Client: The target is a bacterial replication initiation protein: SADSAPYVLDLKEKFYSFRLGELSRINGKYALIMLKLWESYRRGKEKHTTITGDLEEWESWFLGKDKRLPAGQFFQKVITRAIEELSDKMSVSFFVTTLKRGRKVVGYEITINDASKE

My starting binder is this nanobody: QVQLQESGGGLVQAGGSLRLSCAASGNISSFITVGWYRQAPGKEREFVAAITRRGRTNYADSVKGRFTISRDNAKNTVYLQMNSLKPEDTAVYYCASSTPTYWGQGTQVTVSS

What is the site like?

Consultant: The target's strands contribute V92 to T98, including the aromatic F95, plus T111 and N113. Its helices supply hydrophobic F75 and I83, acidic E22, E84 and D88, and basic R25, while loops add M90, S91 and A115. Numbering runs sequentially along each chain, without an antibody scheme. All structures and binding outcomes here are predictions, with no experiment behind them.

Client: In what direction would the binder edits I32A and T33R in CDR1, with R53V in CDR2, move binding?

Consultant: Downward, by prediction. They shrink a hydrophobic side chain and shift a positive charge between loops. Neither this variant nor the start has a reliable pose, so contacts cannot say why.

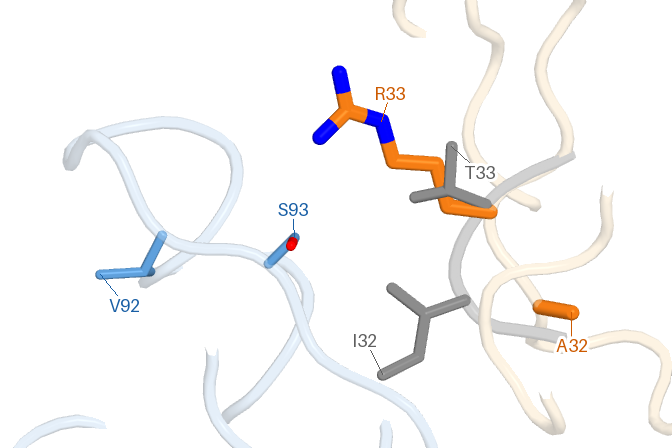
Binder edits I32A and T33R near target V92 and S93, with the old binder laid onto the new pose, old side chains gray, new ones orange and target residues blue. In every panel, a dashed line is a polar contact in that particular model; the text goes by what most predictions agree on, which may be fewer bonds.

Client: Is complex formation favoured by R54N and R56S in CDR2, with S98K in CDR3?

Consultant: It is predicted to be disfavoured. Losing two arginines might weaken attraction to the target's acidic residues, but the placement is uncertain and no edit is isolated.

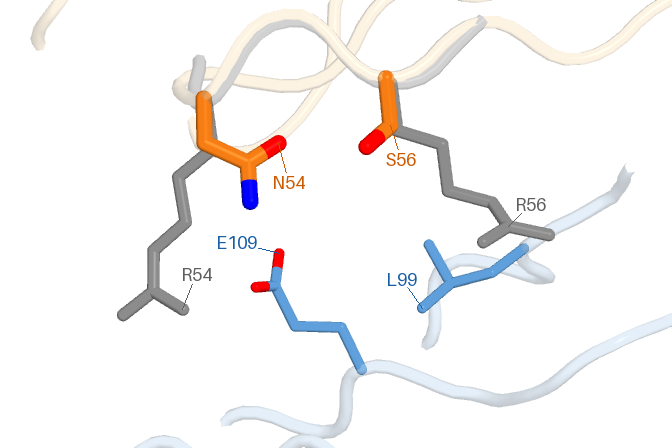
R56S and R54N near target L99 and E109, with the old binder laid onto the new pose.

Client: Does R54K, with T99V and T101L in CDR3, make association less stable?

Consultant: No, modelled stability is about the same. The charge is kept and two hydroxyl-bearing side chains become hydrophobic, still without a dependable pose. The start remains the running best.

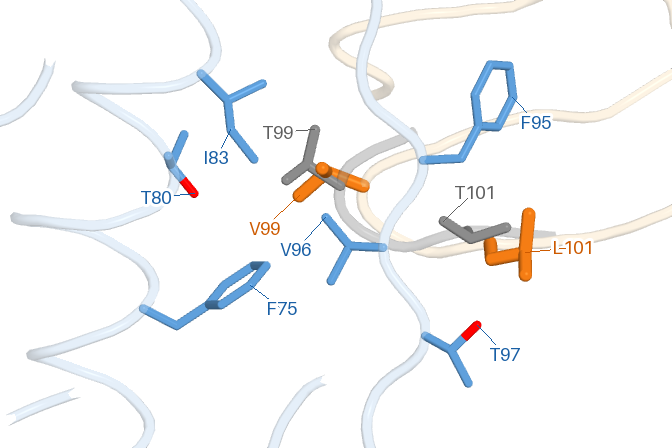
T99V and T101L with target F75, I83, F95 and V96.

Client: Which way would R53H, with A96R and T101I in CDR3, move binding?

Consultant: Downward, in the prediction. CDR2 largely gives up a charge while CDR3 gains one, along with bulk. The docking is too uncertain to assign blame.

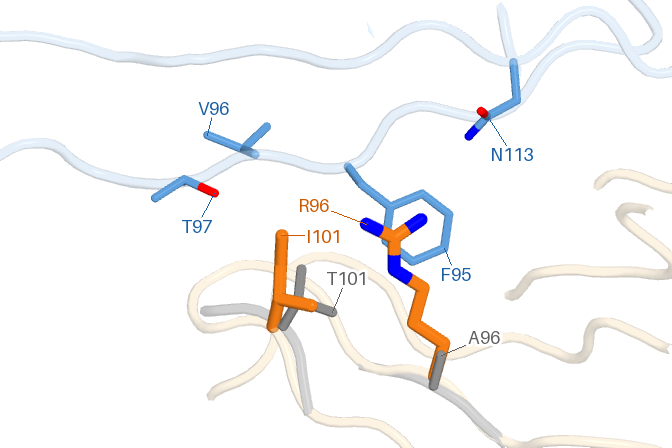
T101I and A96R near target F95, V96 and N113, with the old binder laid onto the new pose.

Client: Is complex formation favoured or disfavoured by R53K alone?

Consultant: Neither; it is predicted to be about unchanged. Lysine preserves the positive charge but finds no lasting contact with the target. The running best keeps R53.

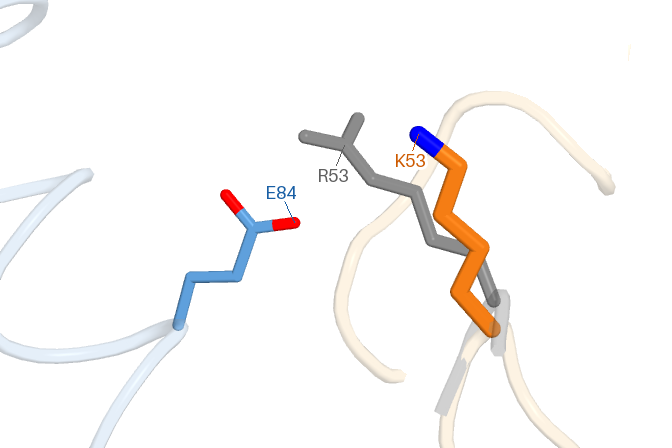
R53K with target E84.

Client: Does S98V make association less stable?

Consultant: Yes, computed stability falls. Valine replaces a small polar CDR3 side chain with a branched hydrophobic one, but there is no trustworthy pose to explain the cost.

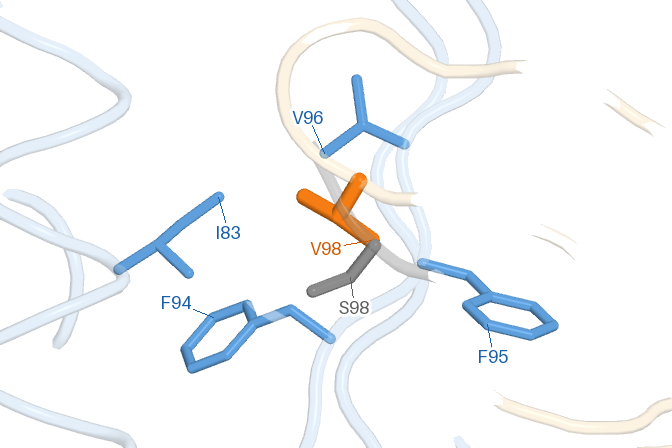
S98V with target I83, F94, F95 and V96.

Client: Where would T52S and R54S in CDR2, together with T101V, take binding?

Consultant: Predicted binding goes down. CDR2 loses bulk and a charge, and position 101 trades a hydroxyl for a methyl. With the pose unresolved, the cause stays open.

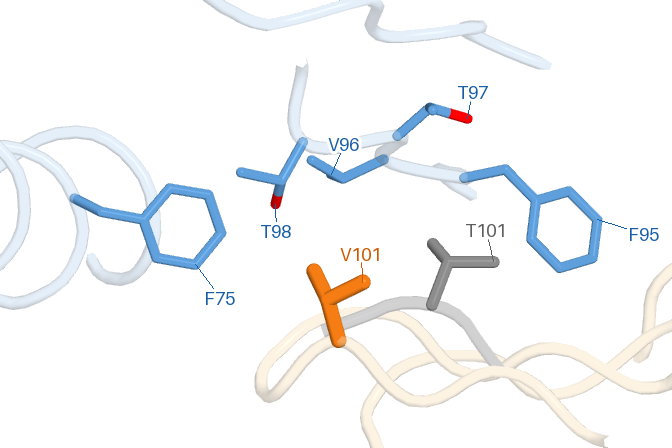
T101V with target F75 and F95 to T98.

Client: Do T52I and the CDR3 edits S97D and S98L favour the complex?

Consultant: They are expected to disfavour it. Two larger hydrophobic side chains and an acid replace small polar ones, and no clear binding arrangement emerges. The start is still the running best.

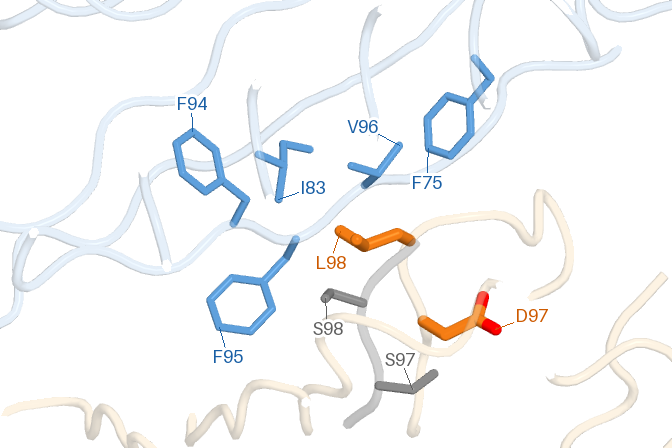
S98L and S97D with target F75, I83 and F94 to V96.

Client: Does T101L on its own make association less stable?

Consultant: No, association is predicted to become far more stable, and this variant becomes the running best. There is now a defined pose: binder L101 rests against target F95 and forms a backbone-to-backbone hydrogen bond with target V96. Leucine plausibly suits that aromatic surface. The same edit brings no gain alongside R54K and T99V, suggesting that one or both of those offset it.

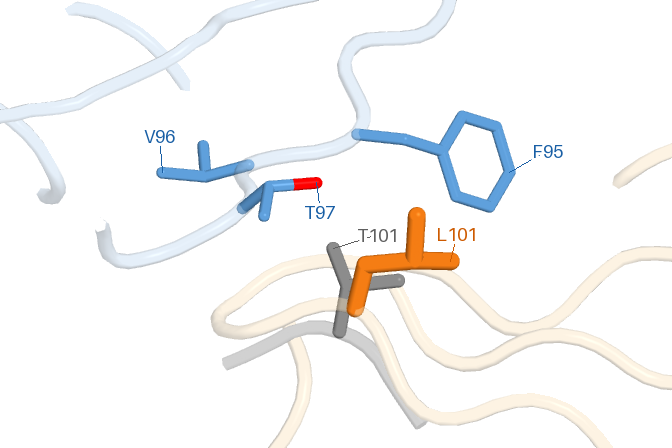
T101L with target F95, V96 and T97.

Client: With L101 carried forward, in what direction would I32V move binding?

Consultant: Sharply downward, by prediction. In the running best, I32 of CDR1 lies against the target's helical T80, I83 and E84. Valine is only one carbon smaller, yet the pose becomes unreliable, so isoleucine's extra reach probably matters for covering this patch.

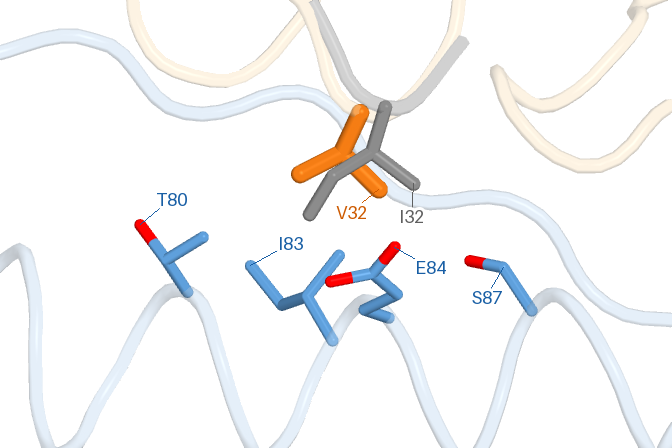
I32V with target T80, I83, E84 and S87.

Client: Is complex formation favoured by T33A, R54K and L101T together?

Consultant: It is strongly disfavoured in the model. Binder T33 only grazes target S87 and F95, and alanine holds no contact. Binder R54 forms salt bridges with target E84 and D88, whereas lysine keeps only D88. Binder T101 still meets target F95 and hydrogen-bonds to V96, but binder T99 loses its packing against target I83. Any of these changes could contribute.

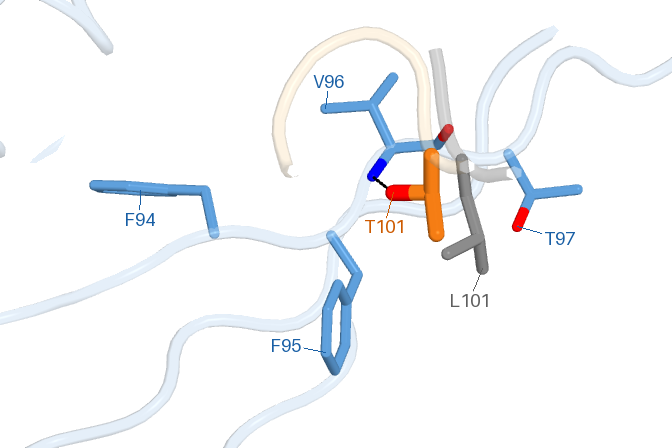
L101T with target F94 to T97.

Client: Does A96Y make association less stable?

Consultant: Yes, far less stable, as modelled. Binder A96 sits against target F95, and with tyrosine no convincing pose remains. The likely reading is that a methyl fits this space and a large ring does not.

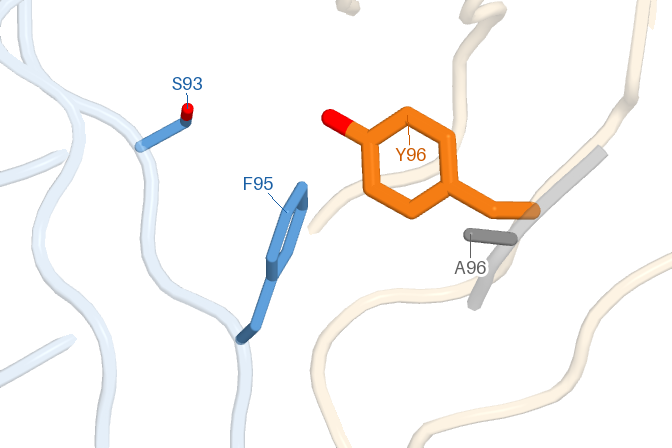
A96Y with target S93 and F95.

Client: Which way would R56Y move binding?

Consultant: Predicted binding drops steeply. Binder R56 forms a salt bridge with target E22, hydrogen-bonds to S91 and the D88 backbone, and lies along D88 and M90, despite the nearby positive charge of target R25. Tyrosine lacks arginine's charge and multiple hydrogen-bond donors, which may be why the pose becomes uncertain.

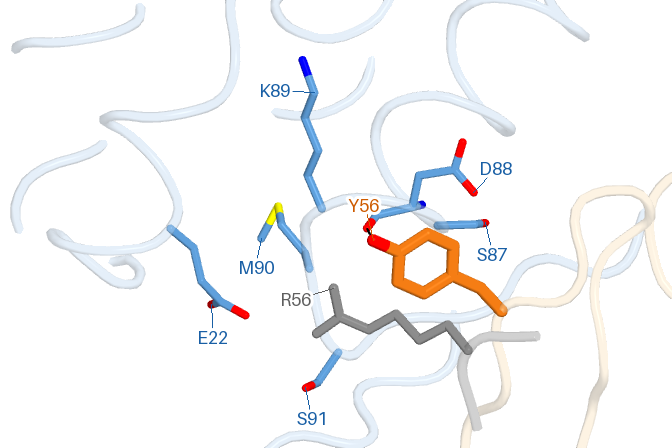
R56Y with target E22, D88, M90 and S91.

Client: Do R54K and T57A in CDR2, with L101T, favour or disfavour the complex?

Consultant: They are predicted to disfavour it heavily. Binder K54 again keeps target D88 and loses E84, while position 57 has no stable contact either way. Binder T101 hydrogen-bonds to target V96 but does not pack against F95. New contacts from binder F47 and N58 to target S93 apparently fail to compensate. R54K and L101T have now appeared together twice, so their effects remain entangled.

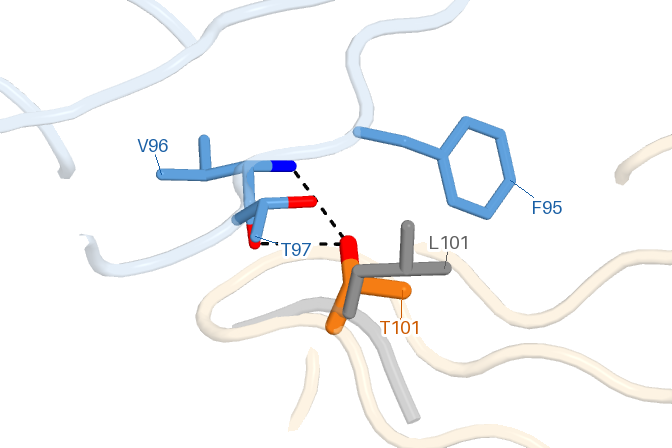
L101T with target F95, V96 and T97.

Client: Does Y59F in CDR2 make association less stable?

Consultant: No, computed stability rises, and Y59F joins T101L in the running best. The edit removes a hydroxyl, but both rings merely brush target A115, so the contacts do not explain the gain.

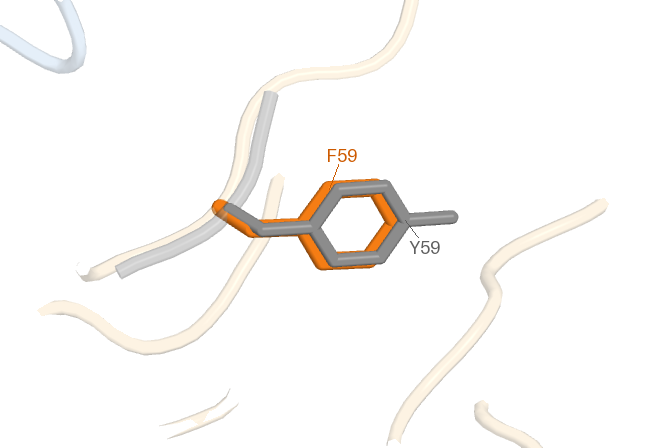
Y59F, with no target residue close enough to be drawn.

Client: In what direction would N58H, next door in CDR2, move binding?

Consultant: Far downward, in the prediction. Binder N58 fits against target S91 and A115 and hydrogen-bonds to the V92 backbone. Histidine keeps S91 and V92 and adds bonds to the backbones of target S87 and M90, but leaves A115. Meanwhile binder R56 swaps a backbone hydrogen bond from target M90 to K89. The ring may be disturbing that arginine; extra hydrogen bonds need not mean a better interface.

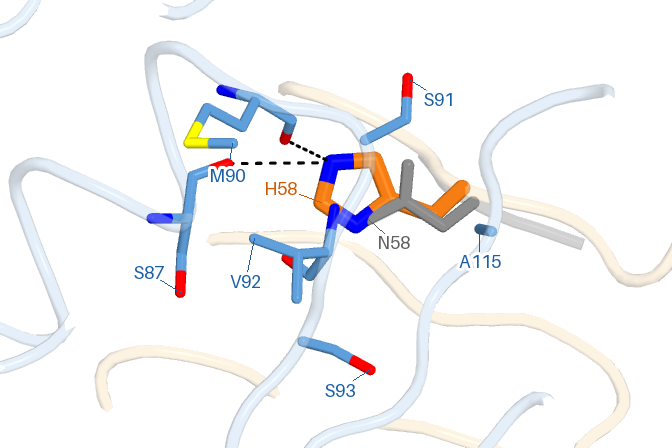
N58H with target S87, M90, S91, V92 and A115.

Client: Is complex formation favoured by R54K, F59G and S97T together?

Consultant: It is predicted to be favoured, and all three enter the running best. Binder K54 retains the salt bridge to target D88 without E84. Binder G59 and T97, like their predecessors, only skim target A115 and F95, respectively.

Elsewhere, binder R56 regains its salt bridge to target E22, absent in the Y59F variant, and binder P100 settles against target F75. Packing is lost between binder N58 and target S91, and between binder L101 and target F95. The loops may be reseating, though no single edit can take the credit. Since K54 is tolerated here, L101T looks the likelier cause of the two large losses involving both.

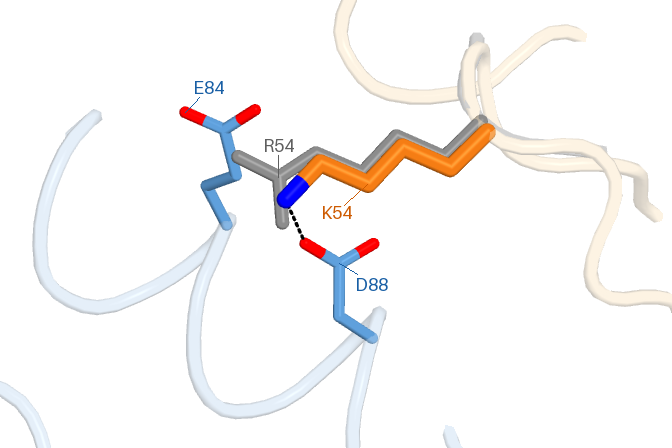
R54K with target E84 and D88.

Client: Which design is best overall?

Consultant: That variant, which carries R54K, Y59G, S97T and T101L relative to the start. It has a confidently modelled interface and is predicted to bind far better than the starting nanobody: QVQLQESGGGLVQAGGSLRLSCAASGNISSFITVGWYRQAPGKEREFVAAITRKGRTNGADSVKGRFTISRDNAKNTVYLQMNSLKPEDTAVYYCATSTPLYWGQGTQVTVSS

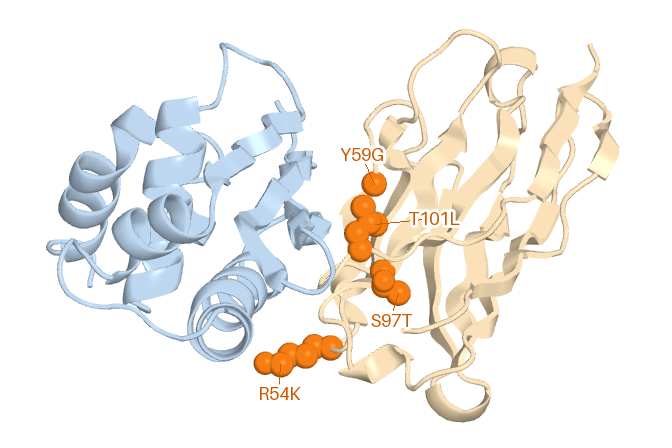
The whole final complex, with the target pale blue, the binder pale orange and side chains that differ from the start as orange spheres.

Client: So what does this target want from a binder?

Consultant: The predictions favour close packing around target F95, supplied by binder A96 and S98 and framework Y37 and F47, while binder S98 and L101 pair their backbones with target V96. Leucine at binder position 101 gives the largest isolated gain, although its F95 contact does not persist and may not be the reason. On the target's helical surface, the favoured arrangement puts binder I32 against T80, I83 and E84, binder T99 against F75 and I83, and binder P100 against F75.

They also favour a positive CDR2 facing the target's acids: R53 to E84, lysine or arginine at 54 to D88, and R56 to E22 and the nearby backbone. Binder N58 and framework K64 meet target A115, while binder position 59 appears not to need a ring.

The predictions argue against shortening binder I32, putting a bulky residue at 96, or introducing tyrosine at 56 or histidine at 58. Returning 101 to threonine also looks costly.